Student: What is the target, and where does the binder sit on it?

Tutor: It is a bacterial gamma-glutamylcyclotransferase, possibly just one domain. The site combines helices with loops, including the start of the chain.

Student: The target sequence is MDPWFNKKFCDRCGKSLADGFSMSRFNTQALCHDCLEEERQHPDYQKAVDAELAALRSGNRNFEGIGWPGKNGRVK
The starting binder, a nanobody, is EVQLQASGGGLVQAGGSLRLSCAASRSIWFMRVLGWYRQAPGKQRELVASIYRDIYKEYPDSVKGRFAISRDNAENTVYLQMNSLKPEDTAVYYCNTVAFRERPFWGQGTQVTVSS

Modelled complex:
Amino acid sequence: MDPWFNKKFCDRCGKSLADGFSMSRFNTQALCHDCLEEERQHPDYQKAVDAELAALRSGNRNFEGIGWPGKNGRVK
Amino acid sequence: EVQLQASGGGLVQAGGSLRLSCAASRSIWFMRVLGWYRQAPGKQRELVASIYRDIYKEYPDSVKGRFAISRDNAENTVYLQMNSLKPEDTAVYYCNTVAFRERPFWGQGTQVTVSS
């Protein structure tokens, strides 16, 4: 069974995923809506989005993201 | 393992429209790239539409402006709207994904035949 189909709780904050969830833009975590919104407000959000798009367009299906630096951290 | 199954093909006159559906056996919310491909007899399978996450879309010149890809995560479905169809669009159409750490699976596809 693929573990992505059995996600019940947010990998970052532990909240229920029953109301919907998606994959992080910075790493491979399954995130609730609140954690996804935190990522969207992060100053490095666009850097993470651009890196993911470039990797996926080049055929890198296993791109793991540029790393989540935390709410107050920055990506190098 | 995710299986993607294309349907909605058929016989249509040139200039007509057709909408293909791609049903996933499981949720597609985490599938970062979804694509539609086609293969005509004796030819290599070719990409005709890609969607990255929910919004960024790409098409080769041969179908740009005529084909539109979309996804509906709540319905676990990807669509291909085909307009202004031409006989050269005749092919078996497949959908597939570039999922994290999963290998692609090529299902049966759906036949689209465009008569002149």
How should I read the results?

Tutor: Every structure and binding outcome here is a computed prediction, with no assay behind it. Numbering runs sequentially along each chain, without an antibody scheme. Each nanobody mutant is compared with the working design, the best so far.

Student: What does arginine 101 to serine do?

Tutor: Predicted binding is much weaker. In CDR3, Arg101 forms a salt bridge with the target's Glu64 and a backbone hydrogen bond to its Asn62. Serine is short and uncharged, which may be why the mutant finds no reliable pose.

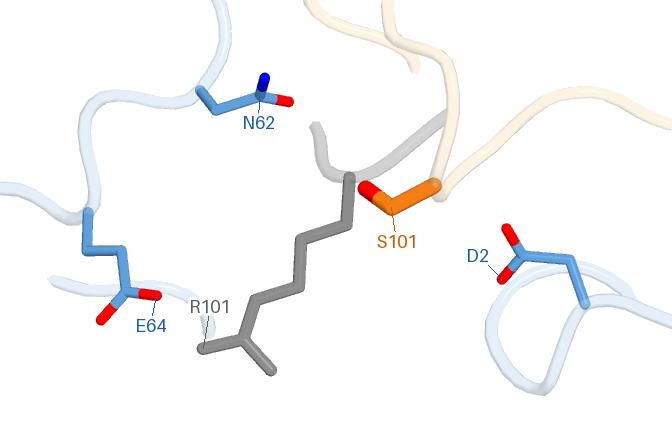
Arginine 101 to serine near target Asp2, Asn62 and Glu64, with the old side chain gray, the new orange and target residues blue. Only one of the repeated predictions is pictured each time, with dashes for its possible hydrogen bonds; the description keeps to bonds found in a majority of the models.

Student: And tyrosine 52 to methionine?

Tutor: It is expected to hurt. This CDR2 tyrosine lies against the target's Leu53, Leu56 and Arg57. Methionine keeps Leu56 and Arg57 but loses Leu53, perhaps covering the helix less well in this design.

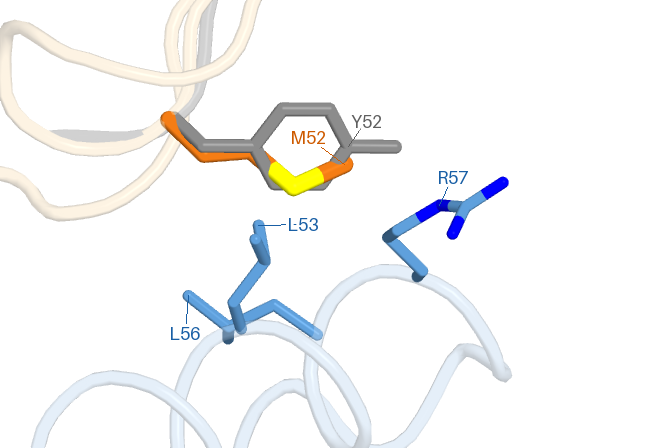
Tyrosine 52 to methionine, with target Leu53, Leu56 and Arg57.

Student: Valine 98 to leucine?

Tutor: That is expected to hurt badly. Val98 in CDR3 rests against the target's Arg61, while leucine leaves the binding position uncertain. The longer side chain may not fit.

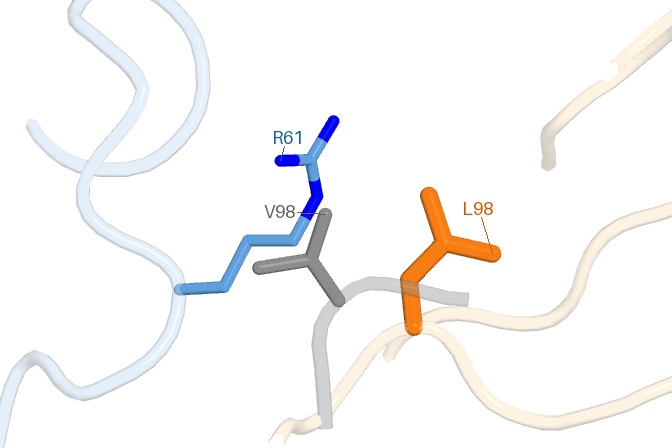
Valine 98 to leucine, with target Arg61.

Student: What about serine 27 to lysine?

Tutor: Predicted binding is about the same. Both side chains only graze the target's Phe5 from CDR1, and the added charge finds no partner.

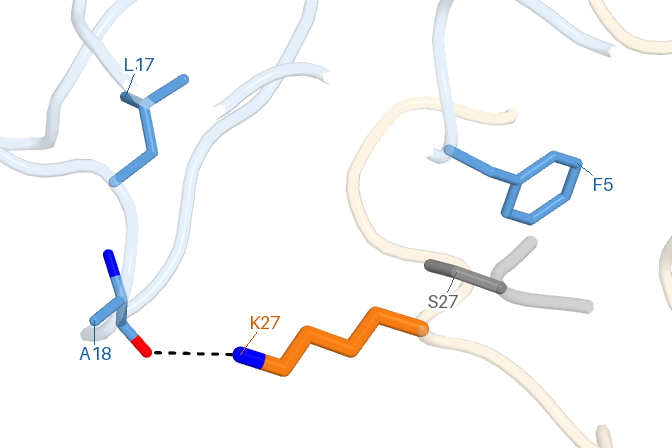
Serine 27 to lysine, with target Phe5, Leu17 and Ala18.

Student: Glutamate 102 to glycine?

Tutor: This is expected to help, and the mutant becomes the working design. Glu102 puts a negative charge from CDR3 near the target's negative Asp2. Glycine removes it and hardly contacts Asp2, while the nanobody's Phe105 gains packing against target Phe5. Less repulsion and a more flexible loop could both contribute.

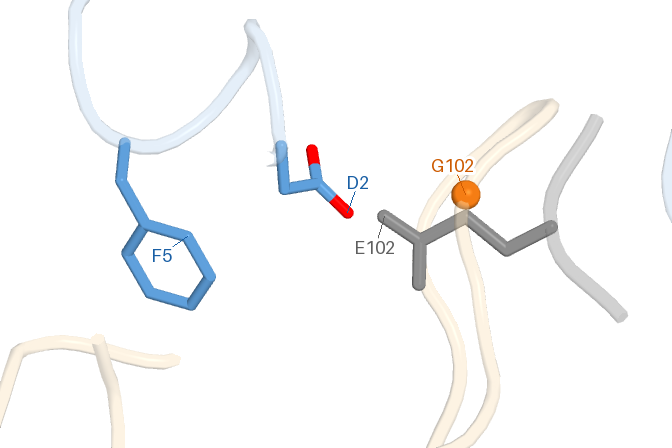
Glutamate 102 to glycine, with target Asp2 and Phe5.

Student: How does proline 104 to glutamate fare?

Tutor: Predicted binding is far weaker. Pro104 in CDR3 has no lasting target contact, and glutamate gains a salt bridge with the target's Arg61. But the nanobody's Trp29 changes partners, its Phe30 loses target Phe21, and its Tyr52 loses target Arg57. Proline's rigidity may hold the loop in a useful shape.

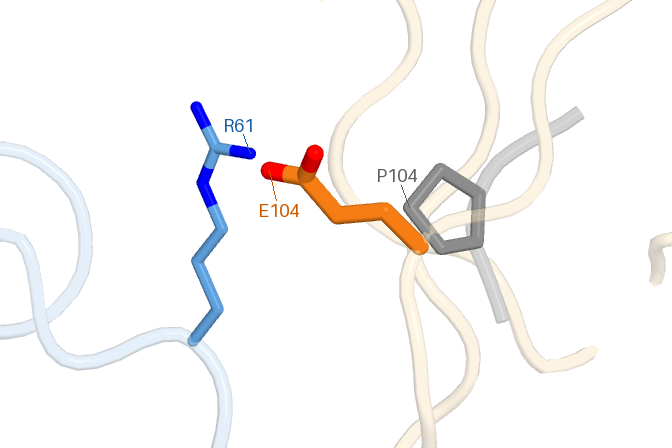
Proline 104 to glutamate, with target Arg61.

Student: Isoleucine 55 to glutamate?

Tutor: It is expected to hurt considerably. Ile55 in CDR2 just brushes the target's Arg25, and glutamate forms no stable contact despite its opposite charge. The nanobody's Arg26, Phe30 and Arg32 also lose contacts, suggesting a wider shift.

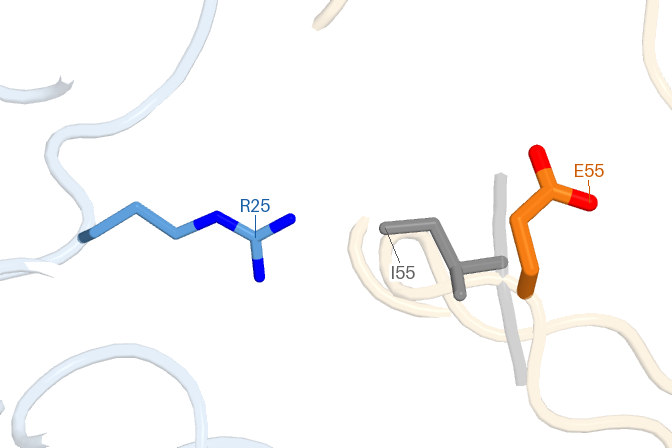
Isoleucine 55 to glutamate, with target Arg25.

Student: And phenylalanine 30 to tyrosine?

Tutor: Predicted binding becomes much weaker. Phe30 in CDR1 nestles among the target's aromatic Trp4, Phe5 and Phe21. With tyrosine, no dependable pose emerges, so this greasy pocket may not accommodate a hydroxyl.

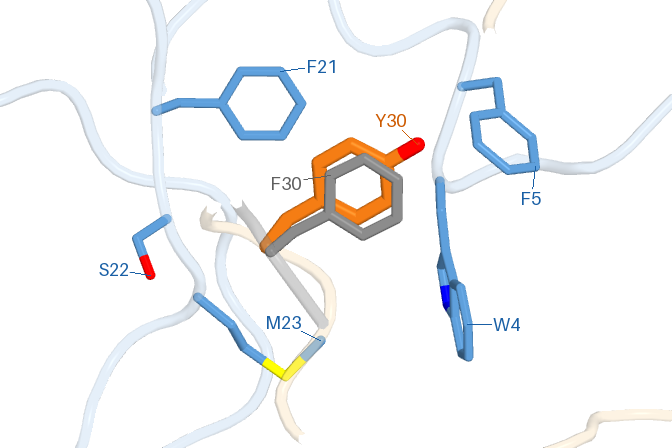
Phenylalanine 30 to tyrosine, with target Trp4, Phe5, Phe21, Ser22 and Met23.

Student: Glycine 102 to asparagine?

Tutor: That is expected to hurt greatly. Glycine only skims the target's Asp2, yet asparagine leaves the complex without a convincing pose. Since asparagine is also neutral, losing the charge is apparently not enough; glycine's small size or backbone freedom probably matters.

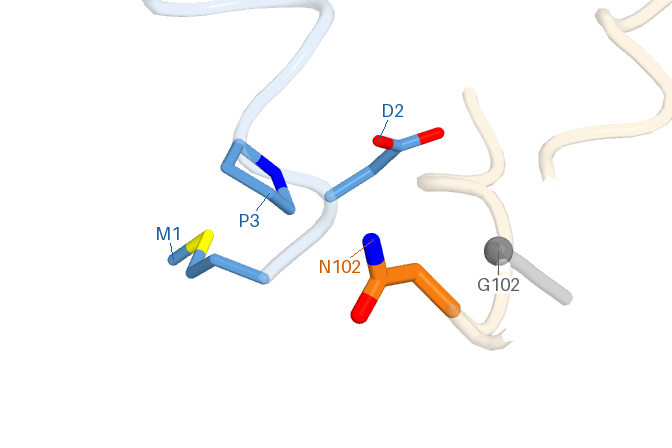
Glycine 102 to asparagine, with target Met1, Asp2 and Pro3.

Student: What about phenylalanine 30 to leucine?

Tutor: Predicted binding is far weaker, with no trustworthy pose. Leucine is hydrophobic but lacks the flat ring that meets the target's Trp4, Phe5 and Phe21, so shape seems to count too.

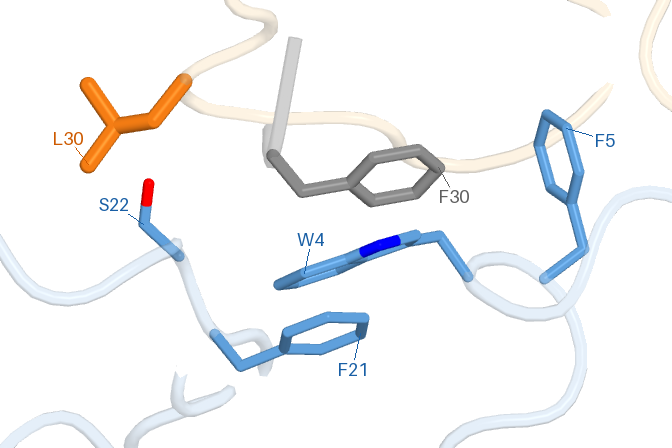
Phenylalanine 30 to leucine, laid onto the earlier design's pose, with target Trp4, Phe5, Phe21 and Ser22.

Student: Tyrosine 52 to methionine, now with Gly102 present?

Tutor: This time predicted binding is stronger, and the mutation joins the working design. Methionine keeps all of tyrosine's target partners: Leu53, Leu56 and Arg57. The nanobody's Trp29 gains target Ser22 and Leu36, though its Arg53 and Val98 lose contacts. Gly102 may let the nanobody settle differently, so a mutation's value can depend on its background.

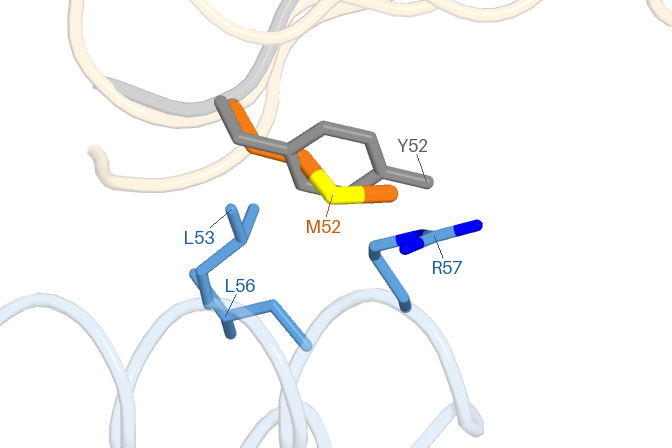
Tyrosine 52 to methionine, with target Leu53, Leu56 and Arg57.

Student: Serine 27 to asparagine?

Tutor: It is expected to hurt. Asparagine, like serine, scarcely reaches the target's Phe5. The nanobody's Trp29 loses target His33 while its Arg53 regains a hydrogen bond to target Ser22, and these contacts don't clearly explain the result.

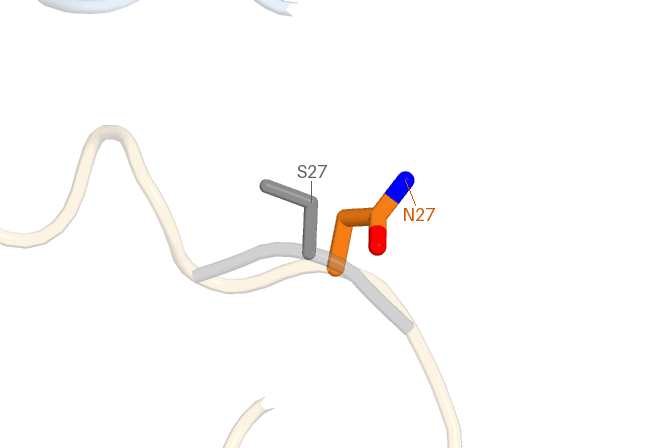
Serine 27 to asparagine, with no target residue close enough to draw.

Student: And alanine 99 to methionine?

Tutor: Much weaker binding is predicted. Ala99 in CDR3 sits against the target's Trp4, whereas methionine meets its Asp2 and Phe5 instead. The nanobody's Trp29 also loses target Gly20 and Ser22, as though the extra bulk displaces the interface.

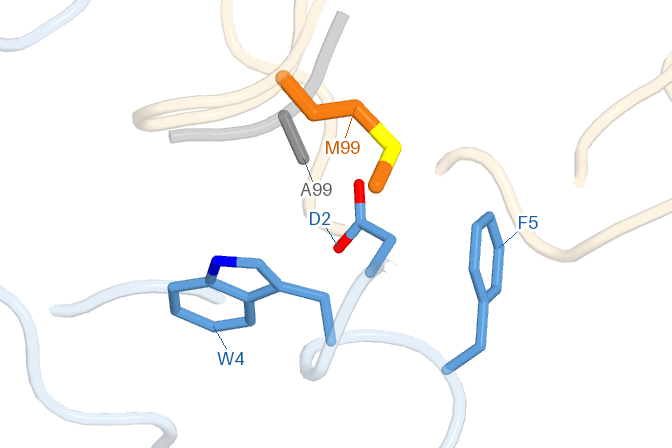
Alanine 99 to methionine, with target Asp2, Trp4 and Phe5.

Student: Valine 33 to alanine?

Tutor: This is expected to hurt severely. Val33 in CDR1 touches the target's Leu56 and Arg61. Alanine yields no well-defined pose, possibly because it leaves a gap there or supports the loop less well.

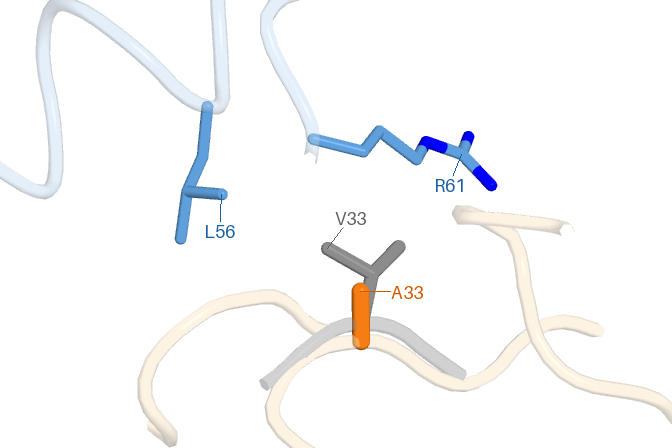
Valine 33 to alanine, laid onto the earlier design's pose, with target Leu56 and Arg61.

Student: How about arginine 26 to leucine?

Tutor: Predicted binding is far weaker. Either residue at this CDR1 position leans on the target's Phe5, but with leucine the nanobody's Trp29 loses target Ser22 and Leu36. Arginine's positive charge may suit the aromatic ring, or its length may help position the loop.

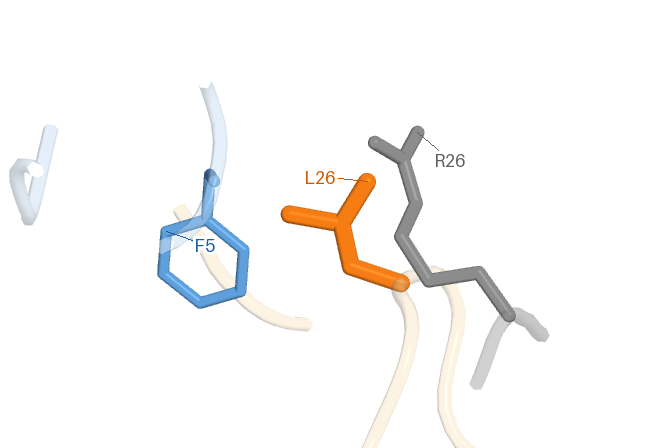
Arginine 26 to leucine, with target Phe5.

Student: Arginine 32 to phenylalanine?

Tutor: That is expected to help, and it enters the working design. Arg32 in CDR1 has a salt bridge with the target's Glu52 and hydrogen bonds to the backbone of its Arg61 and Phe63. Phenylalanine gives these up, keeps the packing on target Met23 and Leu56, and adds packing on Arg61. The nanobody's Met52 and Arg53 also gain contacts, though its Phe30 and Val33 lose some. A ring probably suits this largely hydrophobic patch better than a charge.

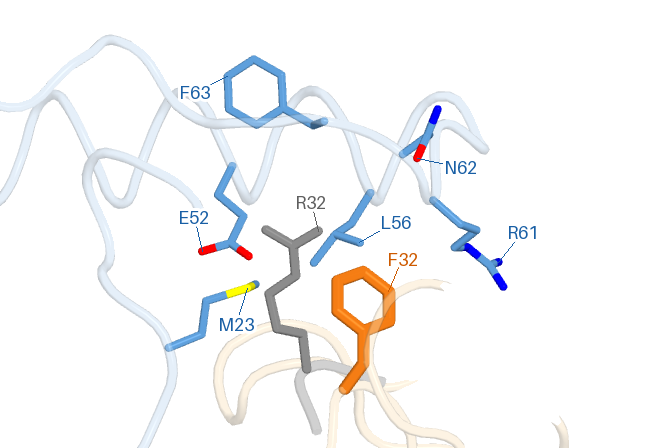
Arginine 32 to phenylalanine, with target Met23, Glu52, Leu56, Arg61, Asn62 and Phe63.

Student: Phenylalanine 30 to alanine?

Tutor: It is expected to hurt a great deal. Alanine still touches the target's Trp4 and Phe21 but loses its Phe5. A new salt bridge from nanobody Asp54 to target Arg25 doesn't compensate. Together with tyrosine and leucine, this suggests a close match between phenylalanine and the pocket.

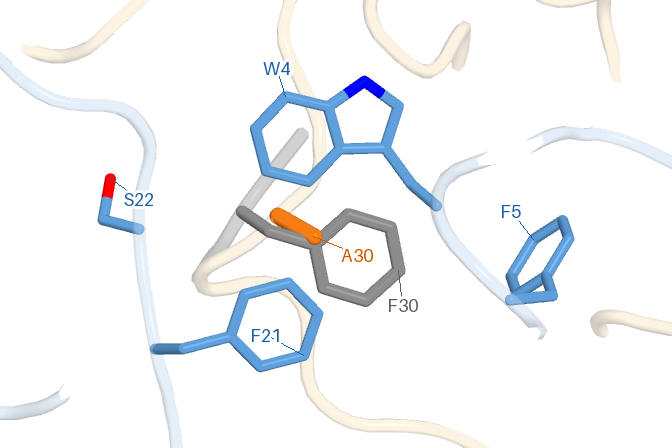
Phenylalanine 30 to alanine, with target Trp4, Phe5, Phe21 and Ser22.

Student: And phenylalanine 100 to tryptophan?

Tutor: Predicted binding is essentially unchanged, so Phe100 stays in CDR3. Tryptophan keeps the target's Trp4, Met23, Thr28 and Asn62 and adds its Arg61. However, the nanobody's Phe32 loses target Met23 and its Ala99 loses target Trp4, which may cancel the gain.

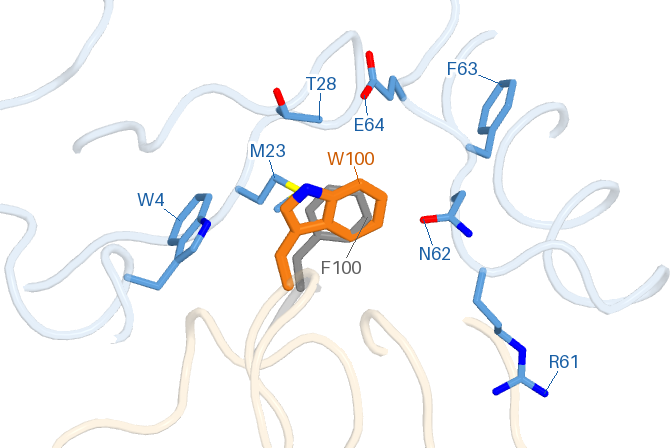
Phenylalanine 100 to tryptophan, with target Trp4, Met23, Thr28, Arg61, Asn62, Phe63 and Glu64.

Student: Which design is best overall?

Tutor: The one combining glutamate 102 to glycine, tyrosine 52 to methionine and arginine 32 to phenylalanine. Its predicted binding is far stronger than the starting nanobody's, and its interface is modelled with confidence.
Its sequence is EVQLQASGGGLVQAGGSLRLSCAASRSIWFMFVLGWYRQAPGKQRELVASIMRDIYKEYPDSVKGRFAISRDNAENTVYLQMNSLKPEDTAVYYCNTVAFRGRPFWGQGTQVTVSS

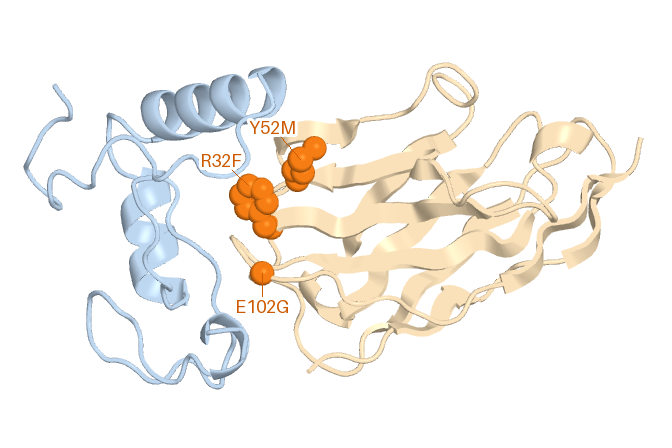
The whole final complex, with the target pale blue, the binder pale orange and side chains that differ from the start as orange spheres.

Student: So what does this target want from a binder?

Tutor: The predictions favor well-fitted hydrophobic packing. Nanobody Phe30 fills the pocket of target Trp4, Phe5 and Phe21, with Trp29 alongside. Nanobody Phe32 covers target Met23, Leu56 and Arg61, and position 100 takes either phenylalanine or tryptophan. Nanobody Met52, in the Gly102 background, joins Ile55 and Tyr56 against the helix bearing target Leu56.

They also favor keeping the nanobody's arginines: Arg26 against target Phe5, Arg53 by target Glu52, and Arg101 by target Glu64. Around these, nanobody Gly102, Pro104 and Val33 appear to support the fit.

They argue against extra bulk at nanobody positions 98 and 99, glutamate at 55, 102 or 104, asparagine at 27 or 102, and tyrosine, leucine or alanine at 30. A new salt bridge seems worth little here if the surrounding packing suffers.